# Shaping a minibinder for a DUF302 domain-containing protein

The starting design was a 63-residue minibinder that laid two helices and two loops against a mostly helical face of its target, a DUF302 domain-containing protein from Campylobacterales.

Target sequence: MKKTTFMDKYPVFSLTIDKSECKYETMQEVVEDLKAKIDAHPIAKFIALFDHYAHTKNINGEIAPEILDAKNIVFCFGAAIPNSKILAVRPRSIGLCETKDQFIVDFLEAPKEELHVLMETWAKSLAKA

Starting design: SLWDSDFRRRMLRYARDYARNPGAFGVSIDEARAHIRSLYETAAEQGSDDLAEALREILRELP

All structures were predicted, and every judgment of binding was computed from their interfaces rather than measured.

The binder's L2 and W3 rested on target K124. Along its first helix, F7, R10, M11 and Y14 followed the target helix that includes E113 through K124, while Y14 and Y18 hydrogen-bonded to target H41. Binder V27, E31 and H35 gathered around target P42. Farther along the second helix, E45 formed a salt bridge with target K23, and Q46 hydrogen-bonded to the backbone of target A127.

Each mutant was compared with the parent sequence, meaning the best design up to that point.

## The contact faces of the two helices

With Y14L, the modelled interaction got weaker. Leucine kept the tyrosine's packing against target E114 and V117 but had no hydroxyl to bond with target H41, and binder V27 lost contact with target I43. Either loss may have contributed, and the substitution was dropped.

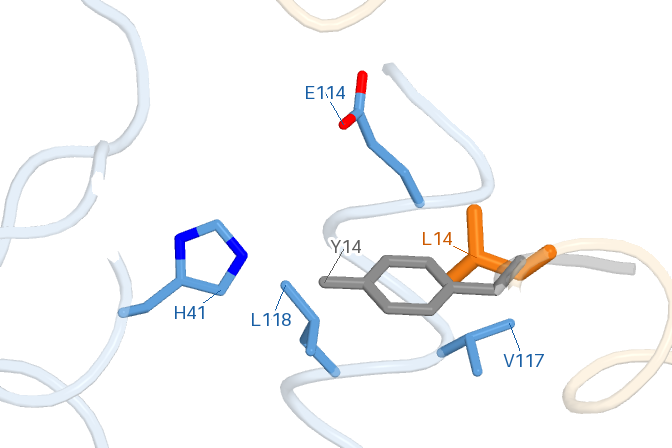
Y14L is shown with the old side chain in gray, the new one in orange, and target H41, E114, V117 and L118 in blue. Dashes in these pictures mark polar contacts in a single prediction; the text follows the consensus of the predictions, so the two can differ.

T42Y, in the second helix, was predicted to improve binding. Threonine had only grazed target S125, whereas tyrosine lay against target K37. A lysine's hydrocarbon stem is a good surface for an aromatic ring, so the longer reach probably helped. This mutant became the parent sequence.

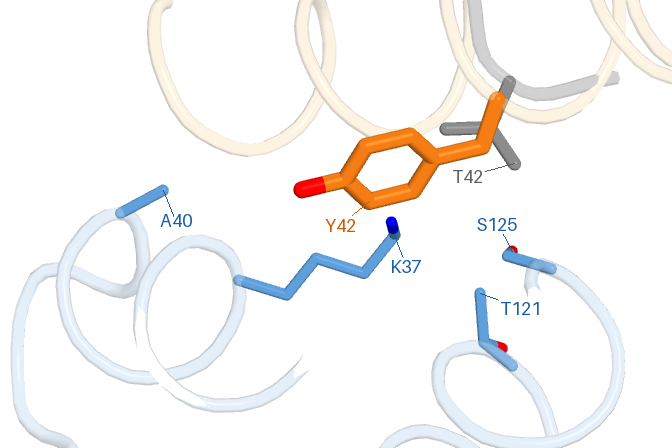
T42Y is shown with target K37, A40, T121 and S125.

The mutant combining Y14H and G47Q was expected to be a weaker binder. Histidine still touched target E114 and V117, but lost the bond to target H41 and the contact that tyrosine now made with target L118. The loop glutamine settled against target A129, which glycine had scarcely reached, and several other contacts shifted. The effects could not be separated, and neither substitution was kept.

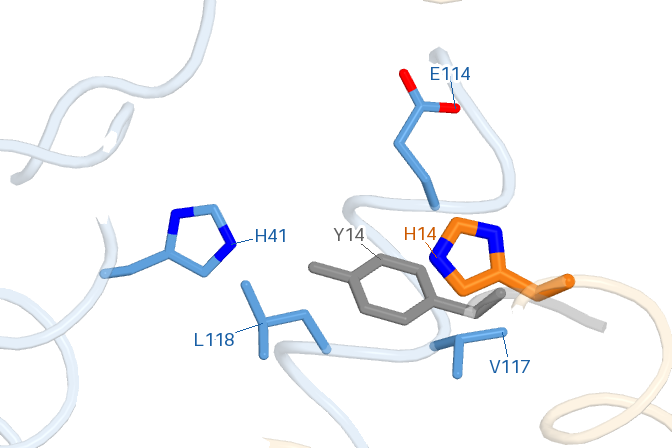
Y14H is shown with target H41, E114, V117 and L118.

Together, Y42D and E45K were predicted to impair binding severely. The binder could not be placed reliably, leaving no new contacts to examine. Aspartate removed the ring that had rested on target K37, while lysine put a positive charge where glutamate had paired with target K23. Either could have been responsible, and both were discarded.

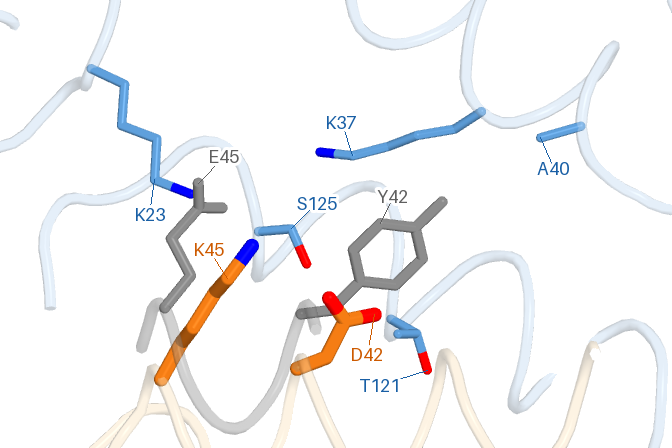
Y42D and E45K are shown with target K23, K37, A40, T121 and S125.

## The first helix and the region around the target's proline loop

When F7L was paired with Y14L, the modelled interaction got stronger. L7 kept phenylalanine's contacts with target E120 and K124 but not T121. L14 lay against target E114, V117 and L118 without bonding to H41. At the binder's N terminus, S1 gained a backbone-to-backbone hydrogen bond with target K128 and contact with A129, while L2 reached target I17 but lost its backbone bond to target K124.

Y14L alone had been unfavorable in the starting design, so its effect may depend on its surroundings, but F7L was never tested alone. Both entered the parent sequence.

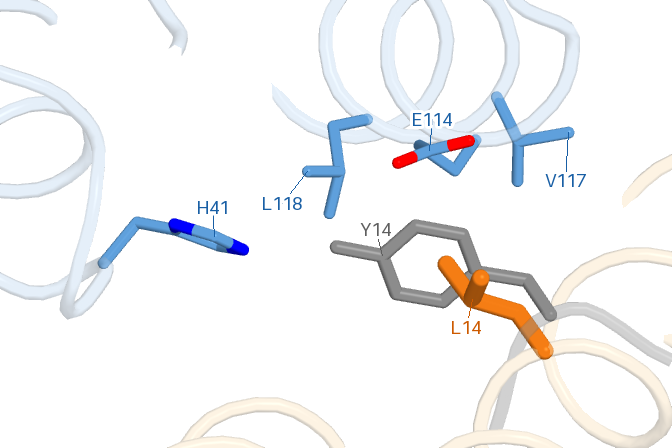
Y14L is shown with target H41, E114, V117 and L118.

The R10N mutant was expected to be a much weaker binder and yielded no dependable model of the complex. Arginine had formed salt bridges with target E113 and E120 while lying across V117. Short, neutral asparagine presumably could not serve this acidic patch, and R10 stayed.

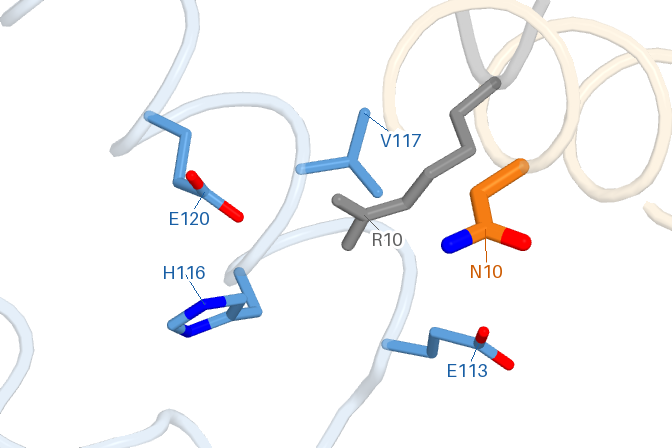
R10N is shown with target E113, H116, V117 and E120.

V27M, in the loop between the helices, was predicted to improve binding. Valine had touched only target P42 in the parent sequence, whereas methionine covered both P42 and I43. Its long, flexible side chain suited this nonpolar patch, apparently enough to offset binder L14 losing target L118 and binder Y18 losing its bond to target H41. M27 was carried forward.

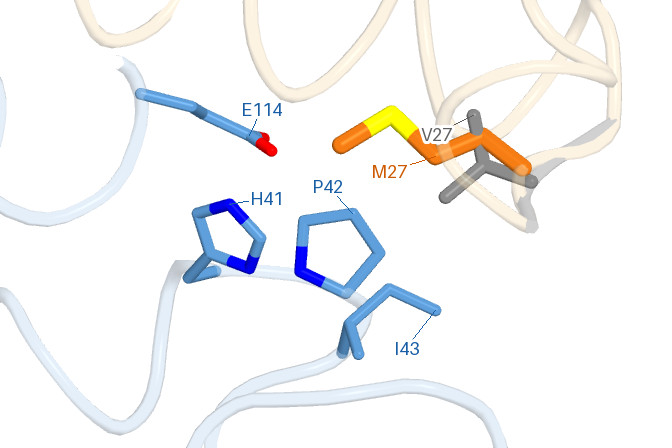
V27M is shown with target H41, P42, I43 and E114.

E31Q left the modelled interaction essentially unchanged. Glutamate and glutamine both rested on target P42 from the second helix, suggesting that the charge mattered little there. The parent sequence retained E31.

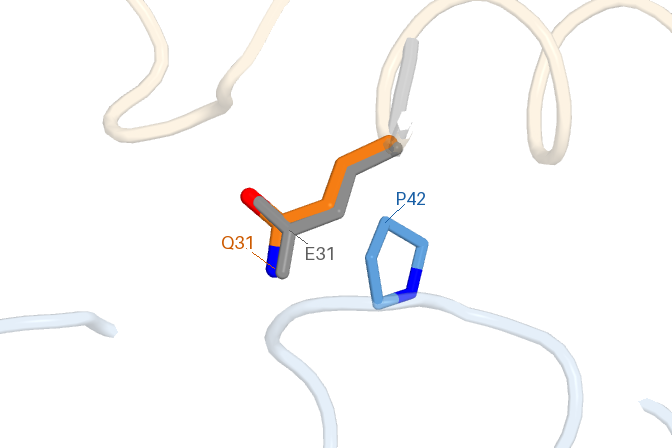
E31Q is shown with target P42.

With M11F, the modelled interaction got far weaker, and no trustworthy binding arrangement emerged. Methionine had fitted against target T121, where a broad, rigid ring may have been hard to accommodate. The substitution was rejected.

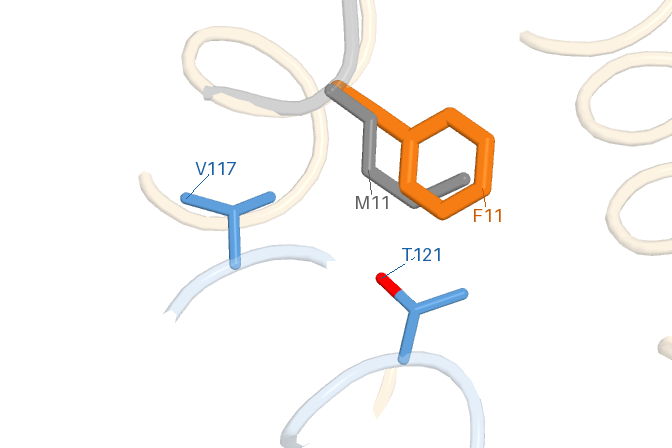
M11F, laid onto the earlier design's pose, is shown with target V117 and T121.

## The far end of the second helix and the N terminus

Q46N was predicted to impair binding greatly, and the mutant's position on the target was uncertain. In the parent sequence, glutamine hydrogen-bonded to the backbone of target S125 and A127. Asparagine carries the same amide on a chain one carbon shorter, so it probably fell short of those partners. Q46 remained.

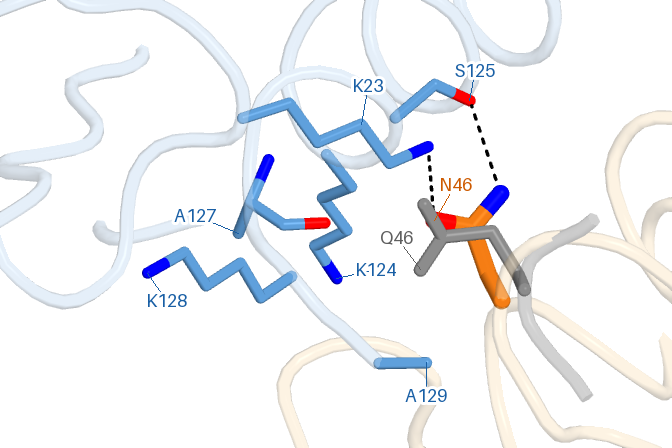
Q46N is shown with target K23, K124, S125, A127, K128 and A129.

The reversion Y42T made the modelled interaction much weaker. Packing against target K37 gave way to a glancing touch on S125. Binder S1, W3 and M27 also lost interactions with target A129, S125 and I43, respectively, suggesting that tyrosine helped seat the whole binder. Y42 was kept.

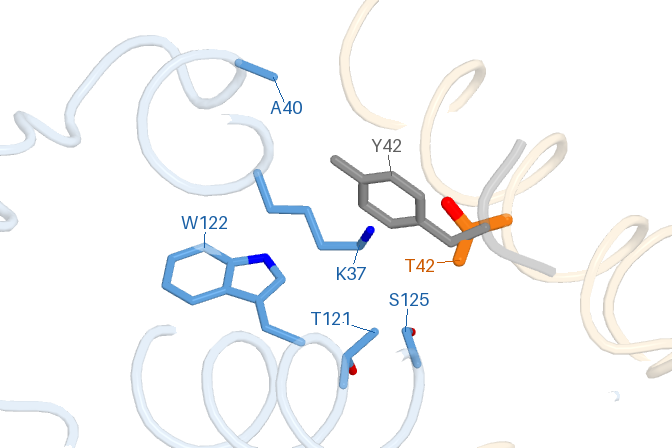
Y42T is shown with target K37, A40, T121, W122 and S125.

The L2I mutant, altered in the N-terminal loop, was expected to be a far weaker binder. Isoleucine touched target L15, K124 and A127, just as leucine had. Binder W3 lost its hydrogen bond to target S125 and binder L14 regained target L118, but these shifts did not readily explain so large an effect. Leucine stayed.

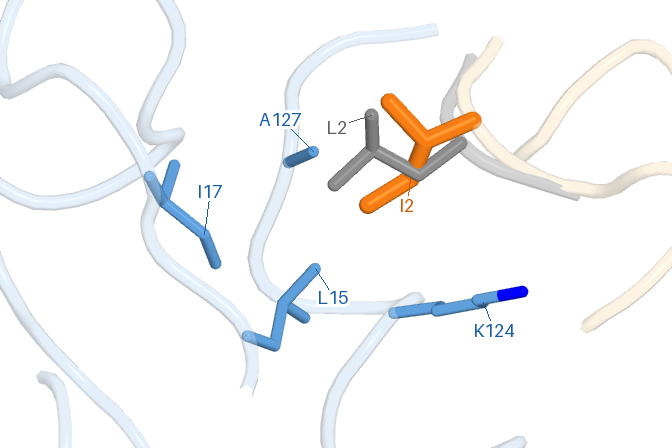
L2I is shown with target L15, I17, K124 and A127.

With Q46W, the modelled interaction got much weaker, and the complex could not be predicted with confidence. Tryptophan is bulky and lacks the amide that had bonded to the backbone of target S125 and A127, so both shape and chemistry may have counted against it. It was not adopted.

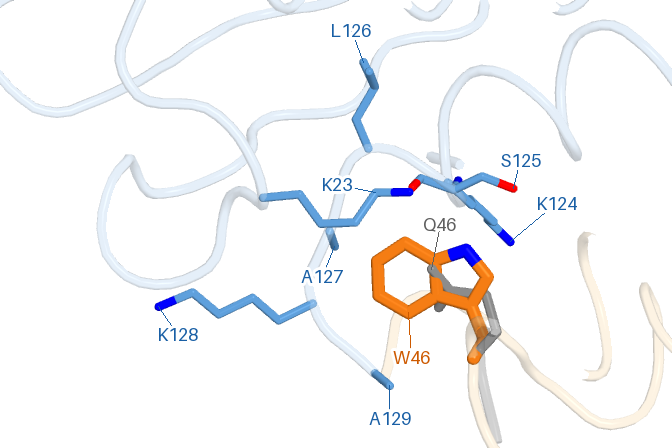
Q46W, laid onto the earlier design's pose, is shown with target K23, K124, S125, L126, A127, K128 and A129.

## Side chains along both helices

M11L combined with Q46N was predicted to impair binding. Leucine lay against target V117 instead of T121. Asparagine gave up glutamine's backbone bonds, instead hydrogen-bonding to target K23 and touching S125. Binder S1, W3 and M27 also lost interactions, although L2 and L14 gained some. The setback was smaller than with Q46N alone, so leucine may have partly compensated, but neither substitution was retained.

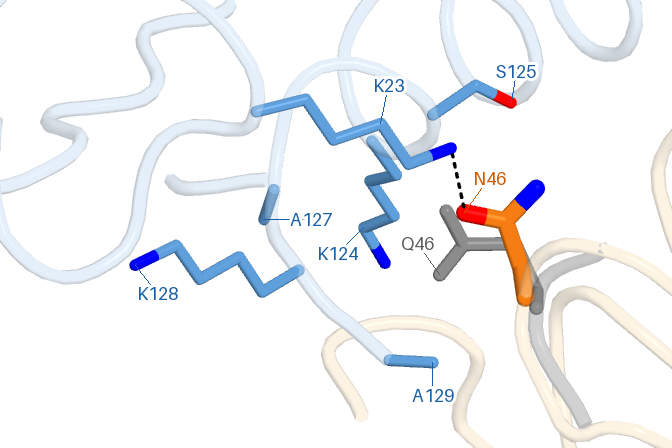
Q46N is shown with target K23, K124, S125, A127, K128 and A129.

R10H was expected to give a much weaker binder, and no reliable placement was found. Histidine is shorter than arginine and mostly uncharged at neutral pH. Like asparagine, it probably could not bridge target E113 and E120, and the parent sequence stood.

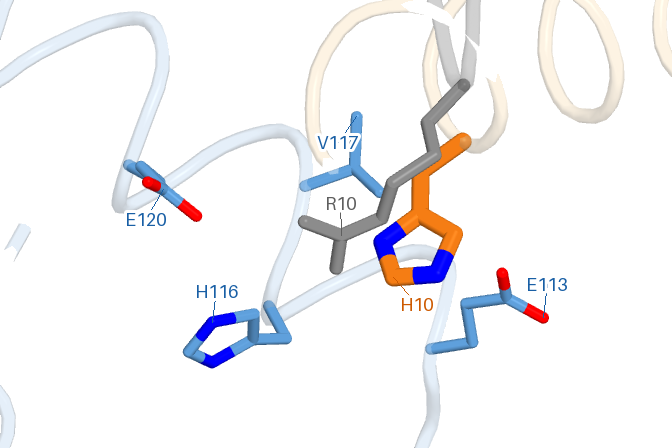
R10H is shown with target E113, H116, V117 and E120.

Y42W was predicted to impair binding sharply, leaving the bound arrangement unresolved. An aromatic ring alone was apparently insufficient: the larger indole may not have fitted where tyrosine met target K37. The substitution was set aside.

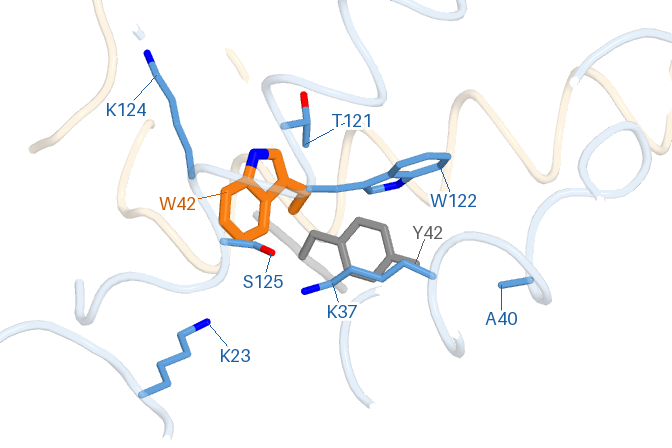
Y42W is shown with target K23, K37, A40, T121, W122, K124 and S125.

## The whole interface

The best design carried F7L, Y14L, V27M and T42Y, and was expected to be a much stronger binder than the starting design.

Final design: SLWDSDLRRRMLRLARDYARNPGAFGMSIDEARAHIRSLYEYAAEQGSDDLAEALREILRELP

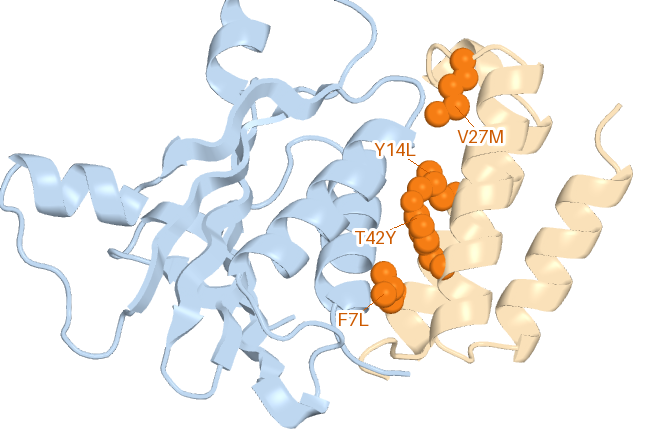
The final complex is shown with the target in pale blue, the binder in pale orange, and side chains that differ from the start as orange spheres.

The predictions favored a binder whose side chains had both suitable chemistry and suitable reach: arginine at 10 for target E113 and E120, glutamine at 46 for the backbone of target S125 and A127, tyrosine at 42 against target K37, and methionine at 27 over target P42 and I43. They also favored leucine at 2, methionine at 11, and leucines at 7 and 14 when introduced together. Position 31 accepted either glutamate or glutamine.

The predictions disfavored shorter, neutral residues at 10, phenylalanine at 11, isoleucine at 2, threonine or tryptophan at 42, asparagine or tryptophan at 46, and the pairing of aspartate at 42 with lysine at 45.